Engineer: The site on this methyl-accepting chemotaxis protein is a helical surface where greasy side chains lie among charged and hydroxyl-bearing ones. A binder has to cover the former without stripping water from the latter and leaving them unpaired.

The target sequence is: MESKEQQLMELLKLTAQALTHMTASVTSMSFELLRSEDEVTRSAGRRMIDRMATISSGLDEHWRLIGELTGVHMGQEQLETIEEIQLQPAPRLPMA

The starting nanobody is: EVQLVESGGGLVQPGRSLTLSCAASGFISSIDHMGWYRQAPGKQRELVAAIGSGDTSYADSVKGRFTISRDNAKNSIYLQMNSLRPEDTALYYCAAWILRGGFSKFYWGQGTQVTVSS

Backbone model:
């Protein structure tokens, strides 16, 4: 049985993975809202896309801290899988 | 890694036109959407145009005046801005989204200034 410390680190990893996947799903759905004929819906989509970009930038810091604590970089694992299809991460921009 | 470089900003008079360009480099085959944000002093940033696989969307404030386009061969997007108004004055940022395999990554450029004044 893994130690309680190891179990806590695994829980943090799983939580960060779930948040990353939720952010991607909400962002994808928000782009679909931009196709609506309804202006209120399109406006909500634009606002949600922006909020998810802010959250995604915050998750980069969350992953940085997990990497310092565990030696595991979850964004890197996902990027390495995607980079088998020629994808690489880019520097983040400051958000106002 | 994706890098975005904007160009084409400047000082123009009201009623005139500008074309902004954004070149994407790095591993870009996975970019799902690209777009343009703008941010005026003291205001929140605004997504003014977005483009995906042929689909385009515009904020109502620019609809009919701005046109986004994408050249996949050059990995670039453009924003044609016609009938410019003083309220279009802002720092304009190119943006890109990768949405794959349960993964979301967001990239911005450094921005290019557009100033519309008489």
């Amino acid at each position: 049985m893994e130690s309680k410390e190891q179990q806590l680190m695994e829980l943090l990893k799983l939580t960060a993975q779930a948040l990353t996947h939720m952010t991607a799903s909400v962002t994808s759905m928000s782009f679909e809202l931009l196709r609506s004929e309804d202006e209120v819906t399109r406006s909500a989509g634009r606002r949600m896309i922006d909020r998810m970009a802010t959250i995604s930038s915050g998750l980069d810091e969350h992953w940085r801290l997990i990497g310092e604590l565990t030696g595991v970089h979850m964004g890197q694992e996902q990027l390495e899988t995607i980079e088998e299809i020629q994808l690489q991460p880019a520097p983040r921009l400051p958000m106002a | 890694e994706v890098q975005l470089v904007e160009s084409g900003g400047g000082l123009v008079q009201p009623g005139r036109s500008l074309t902004l360009s954004c070149a994407a480099s790095g591993f870009i085959s996975s970019i799902d959407h690209m777009g343009w944000y703008r941010q005026a002093p003291g205001k929140q940033r605004e997504l003014v145009a977005a483009i995906g696989s042929g689909d385009t969307s515009y904020a109502d404030s620019v609809k009919g005046r701005f046109t986004i386009s994408r050249d996949n061969a050059k990995n670039s997007i453009y924003l044609q801005m016609n009938s410019l108004r003083p309220e279009d004055t802002a720092l304009y940022y190119c943006a890109a989204w990768i949405l794959r395999g349960g993964f979301s990554k967001f990239y911005w450029g450094q921005g290019t200034q557009v100033t519309v004044s008489s």

With each chain numbered sequentially, not by an antibody scheme, how do they meet?

Analyst: Every structure and binding outcome here is computed, not measured. The binder's H33, W97 and L99 gather around target F31, and its framework residues Y37, R45 and L47 cover the area around target I49 and D50. Binder R45, D55 and K105 form salt bridges with target D50, R35 and D60, respectively.

Engineer: What happens to binding with the CDR3 substitution G102T?

Analyst: It likely stays put. Glycine only grazes the target, while threonine rests on target H21 and hydrogen bonds to target Q78. Binder R45, however, loses its packing on target D50 and its hydrogen bond to target T54, perhaps cancelling the gain. The starting design remains the running best.

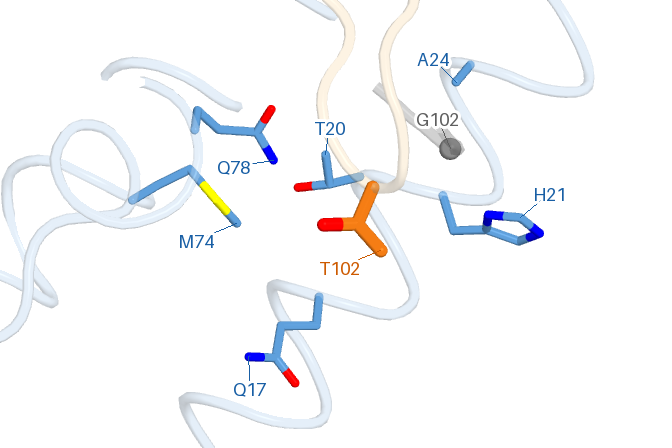
G102T near target H21 and Q78, with the old residue gray, the new one orange and target residues blue. Here and below, any dashes link polar atoms that lie close in one sampled model; some don't hold up in repeat predictions, and the text doesn't count them.

Engineer: Is H33Y in CDR1, with S104Y in CDR3, an upgrade?

Analyst: No, a predicted downgrade. H33 lies against target F31 and S104 against target A24, but with two tyrosines the candidate cannot be placed reliably. Either ring may be too large for its spot, and neither is kept.

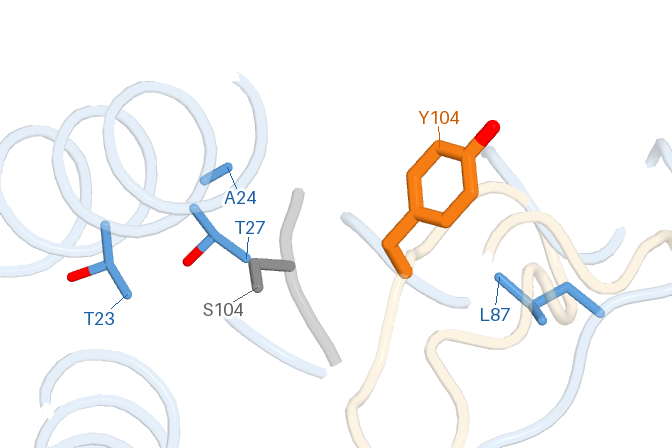
S104Y, overlaid on the earlier pose, near target T23, A24 and T27.

Engineer: If we pair H33Y with S104W instead, should we expect improvement?

Analyst: No, expect a decline. Tryptophan puts still more bulk where serine meets target A24, and no dependable pose emerges. Because both rejected pairs include H33Y, position 104 cannot take the blame alone.

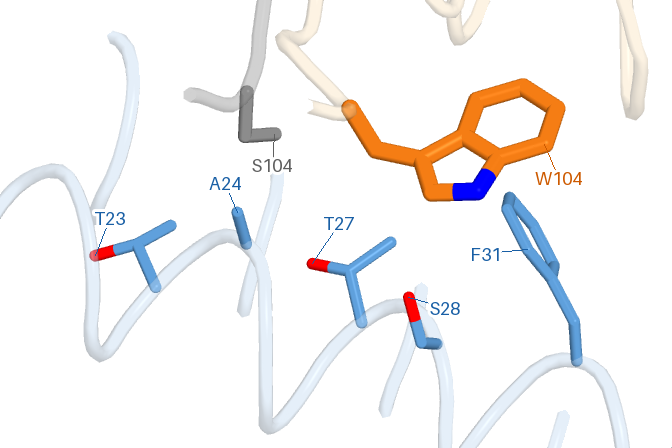
S104W beside target A24, T27 and S28.

Engineer: Real talk, is D55G in CDR2, with L99D and S104W in CDR3, bad news?

Analyst: Yes, predicted binding suffers, and the docking is uncertain. Glycine cannot keep the salt bridge to target R35, and aspartate puts a charge where leucine covers target T27 and F31. Either could hurt, as could the tryptophan.

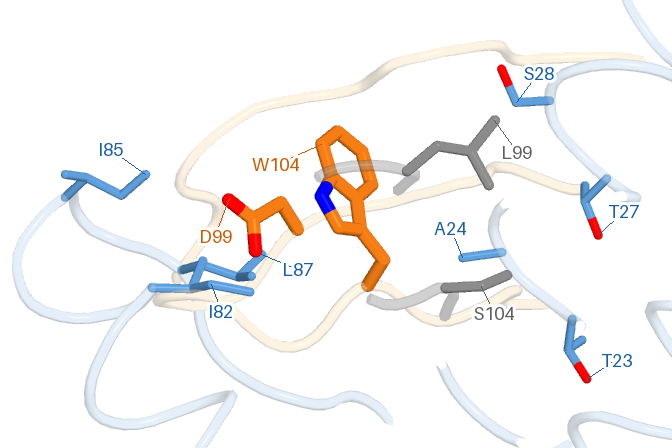
S104W and L99D, overlaid on the earlier pose, near target A24, T27 and S28.

Engineer: What happens with I98A in CDR3?

Analyst: Binding likely holds level. Neither side chain has a steady target contact, though the pose shifts. Binder L99 trades target F31 for target A24, and binder D60 gains a salt bridge to target R46. The running best keeps isoleucine.

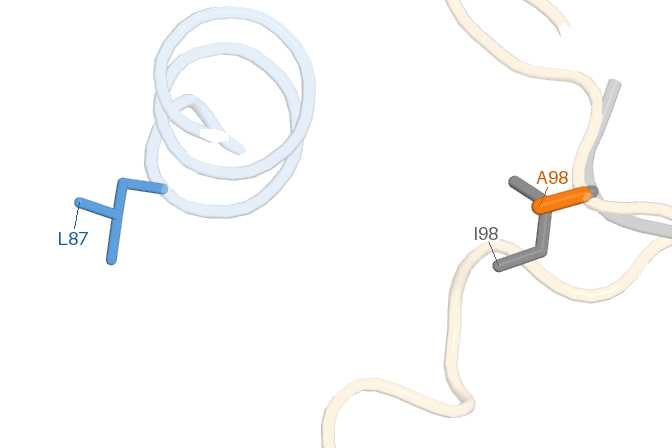
I98A shown with target L87.

Engineer: Are D32P and H33V in CDR1, plus F103W in CDR3, an upgrade?

Analyst: Yes, a predicted upgrade. Proline reaches target I82, where aspartate has no steady partner, and valine keeps target F31 while adding target I85. The ring at 103 moves from target Q78, L79 and I82 to target T20, M74 and L79. As the pose shifts, binder D55 also hydrogen bonds to the backbone of target L87 and Q88. Better nonpolar packing may be the reason, but no substitution is isolated. All three carry forward.

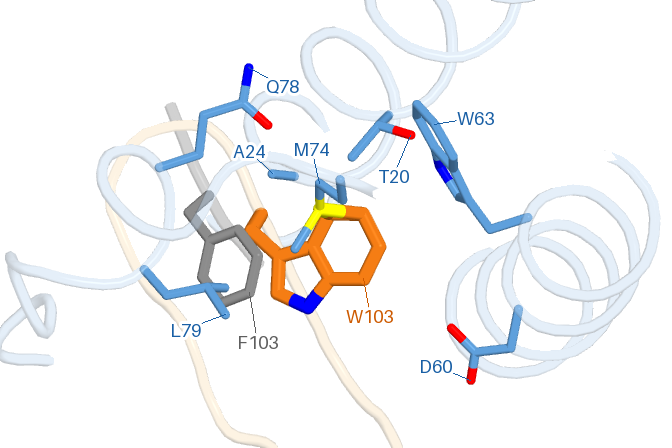
F103W among target T20, W63, M74 and L79.

Engineer: If we introduce D55S in CDR2, should the binder improve?

Analyst: Yes, improvement is expected. Aspartate lies along target Q86 to Q88, whereas serine hydrogen bonds to the backbone of target L34. Binder P32 and V33 leave target I82 and I85, gaining target F31 and L34, respectively. The small, neutral hydroxyl may let these loops settle against the helix. This becomes the running best.

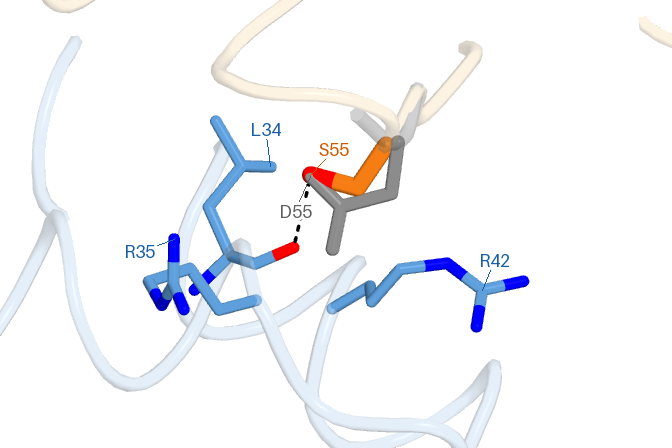
D55S near target L34, R35 and R42, with the old binder overlaid on the new pose.

Engineer: Is V33I in CDR1 bad news for binding?

Analyst: Yes, predicted binding suffers badly. Valine fits against target F31 and L34, and with just one more carbon the candidate has no convincing placement. That suggests very little spare room in the current pose, although the starting pose accommodates histidine.

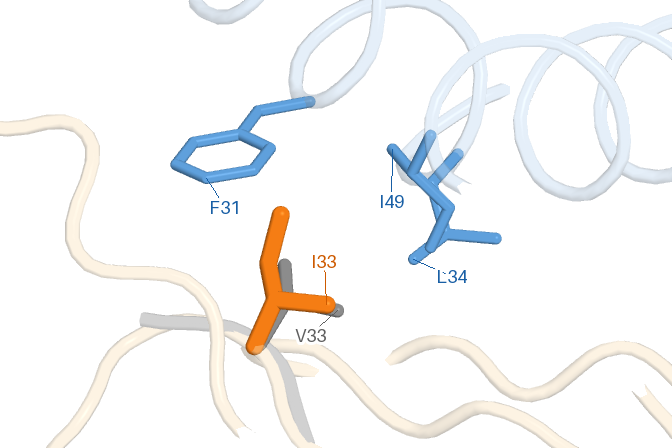
V33I, overlaid on the earlier pose, near target F31, L34 and I49.

Engineer: What happens with I28T in CDR1, plus R100Y and W103I in CDR3?

Analyst: Binding likely drops sharply, with no trustworthy pose. In the running best, I28 only brushes target M95 and R100 leans on target I85, while W103 spreads across target T20, W63, M74, Q78 and I82. Losing that broad ring is a plausible cause, though the other changes may contribute.

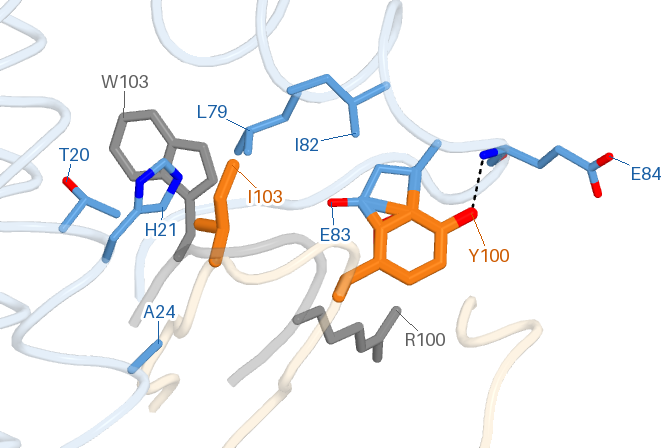
W103I and R100Y with target T20, L79 and I82.

Engineer: Is S55D in CDR2, with G101S and F106W in CDR3, an upgrade?

Analyst: No, a large predicted downgrade, leaving the complex unresolved. It undoes the serine favored earlier, restricts a flexible glycine that skims target T81, and enlarges the ring lying on target A53. Their separate costs are unknown.

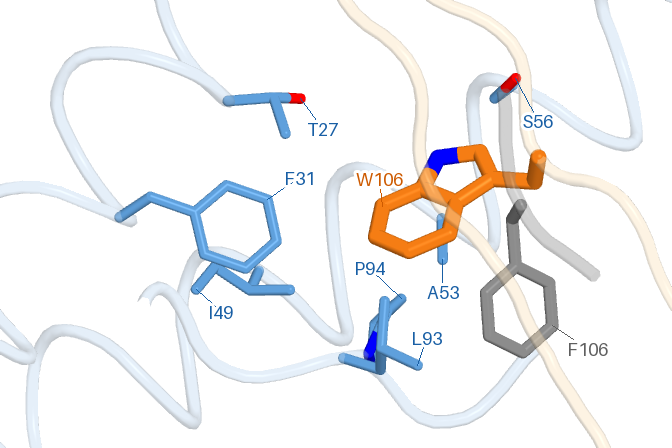
F106W near target I49, A53 and S56.

Engineer: With G26L and S29L in CDR1 and A59W in CDR2, should we expect improvement?

Analyst: No, expect a steep decline. G26 and S29 have no lasting target contact, and A59 scarcely reaches target R46. The candidate finds no clear pose, and the contacts don't explain why.

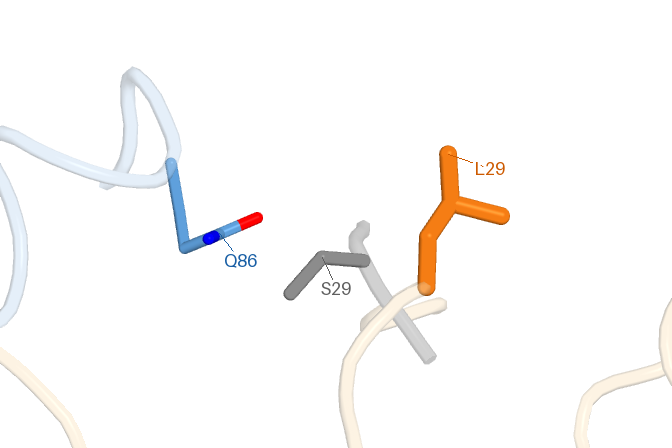
S29L, overlaid on the earlier pose, near target Q86.

Engineer: Real talk, is V33M bad news?

Analyst: Yes, modelled binding falls a long way. Methionine is flexible and nonpolar, yet yields no reliable fit where valine meets target F31 and L34. Taken with V33I, this implies that being greasy is not enough, and that size and shape matter here.

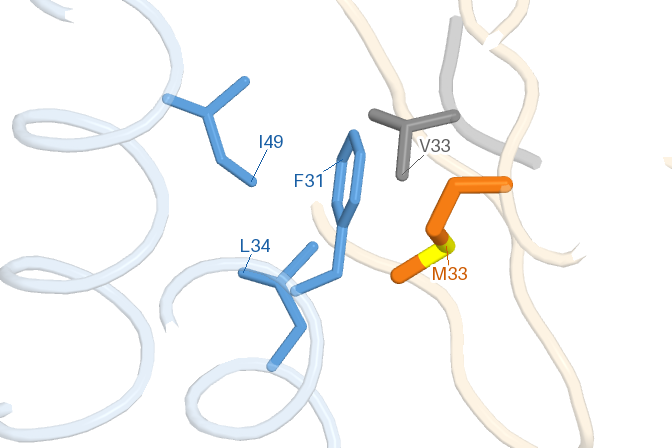
V33M beside target F31, L34 and I49.

Engineer: What happens with S53D in CDR2 and I98T in CDR3?

Analyst: Binding likely goes up. The pose shifts, but neither position touches the target steadily before or after, so direct contacts offer no explanation. An effect on loop shape or longer-range electrostatics is possible. Both substitutions join the running best.

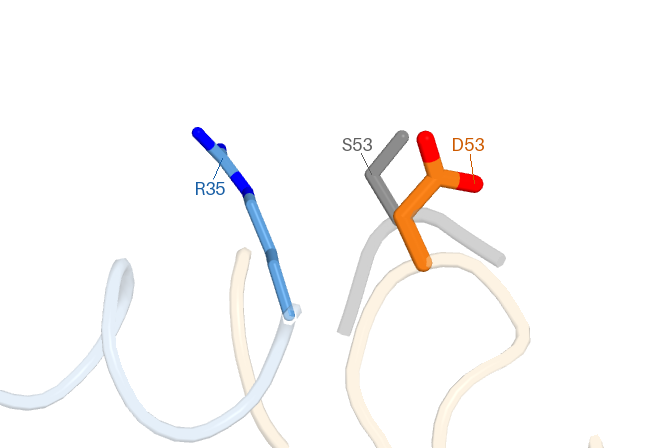
S53D shown with target R35.

Engineer: Is the CDR3 combination L99G, W103I and S104W an upgrade?

Analyst: No, a severe predicted downgrade. L99 now sits against target A24 and S28, W103 against target T20 and W63, and S104 hydrogen bonds to target T27. The candidate cuts back both packing side chains and swaps the hydroxyl for a bulky ring, any of which could account for its uncertain placement.

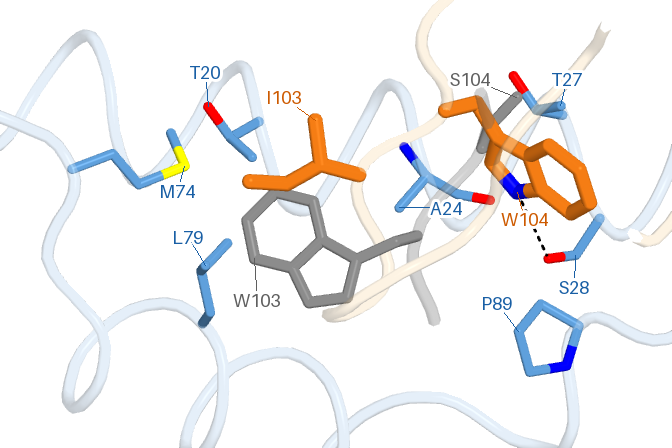
S104W and W103I near target T20, A24 and T27.

Engineer: If we introduce S29R in CDR1 and G102P in CDR3, should the binder improve?

Analyst: No, expect no meaningful change. Position 29 still has no steady partner. Glycine's faint touch on target T20 and A24 gives way to proline packing against target H21, and binder L99 picks up target T27 in a shifted pose. As with G102T, added contact brings no clear benefit, so the running best stands.

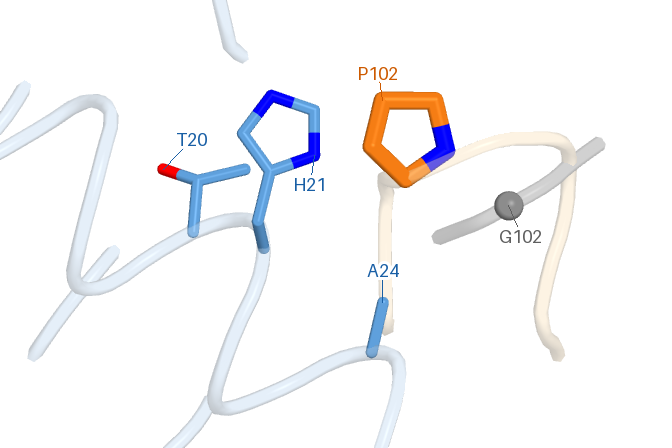
G102P beside target T20, H21 and A24.

Engineer: Is A59W in CDR2, with W103Q in CDR3, bad news?

Analyst: Yes, predicted binding suffers greatly, and the pose is in doubt. Polar glutamine lacks the flat face that tryptophan offers target T20 and W63, while A59W adds bulk near target R46. A59W also appears in an earlier rejected candidate, so either could be responsible.

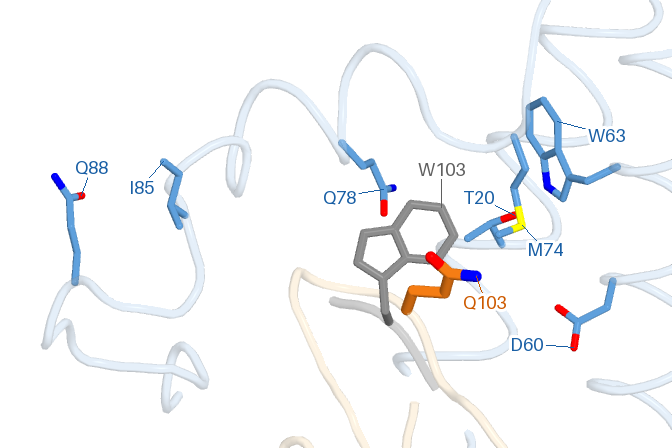
W103Q among target T20, W63 and M74.

Engineer: What happens with W97Y and S104D, both in CDR3?

Analyst: Binding likely plunges, with no credible arrangement of the complex. W97 packs against target F31, I49 and A53 and hydrogen bonds to the backbone of target I49, a geometry tyrosine may not reproduce. Aspartate may also bury a charge where serine bonds to target T27.

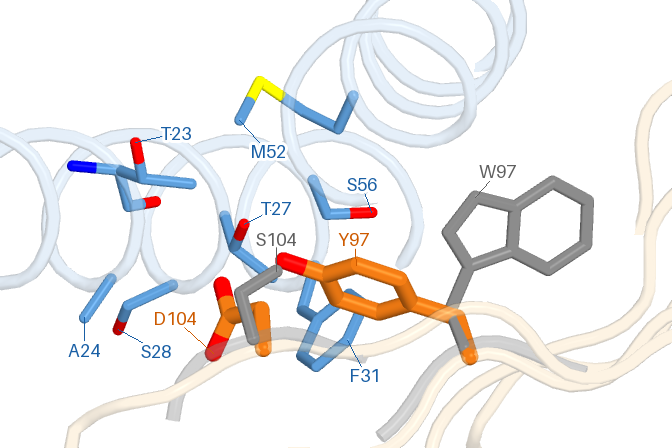
W97Y and S104D, overlaid on the earlier pose, near target T27, F31 and M52.

Engineer: Is V33F in CDR1, with W97I and K105F in CDR3, an upgrade?

Analyst: No, a major predicted downgrade, without a settled pose. V33F adds bulk beside target F31 and L34, W97I removes the central ring and its hydrogen bond donor, and K105F forfeits the salt bridge to target D60. Each is a plausible cost.

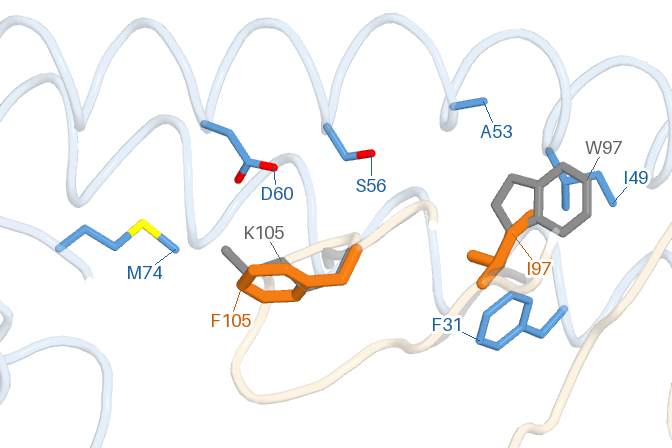
W97I and K105F with target F31, I49, A53 and D60.

Engineer: Which design is best overall?

Analyst: The one carrying D32P, H33V, S53D, D55S, I98T and F103W. It is predicted to be far better than the start, with a confidently modelled interface.

Its sequence is: EVQLVESGGGLVQPGRSLTLSCAASGFISSIPVMGWYRQAPGKQRELVAAIGDGSTSYADSVKGRFTISRDNAKNSIYLQMNSLRPEDTALYYCAAWTLRGGWSKFYWGQGTQVTVSS

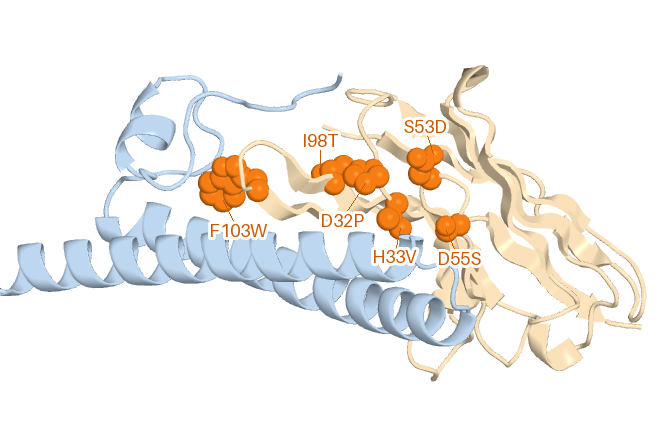
The whole final complex, with the target pale blue, the binder pale orange and side chains that differ from the start as orange spheres.

Engineer: So what does this target want from a binder?

Analyst: The predictions favor compact nonpolar residues at binder 32 and 33 against target F31, alongside W97, which also covers target I49. Binder L99, W103 and F106 extend the packing to target A24, W63 and A53, respectively.

Polar partners surround that core. Binder S104 bonds to target T27, binder Y37 and R45 to target D50 and T54, and binder residues 56 to 58 to target R42 and R46. The binder's K63 and K105 pair with target E39 and D60.

Single substitutions give the firmest advice: prefer serine to aspartate at binder 55, and valine to isoleucine or methionine at 33. Combined ones suggest, less certainly, keeping D53 with T98, retaining the tryptophans at 97 and 103, and avoiding bulk at 59 and bulk or charge at 104.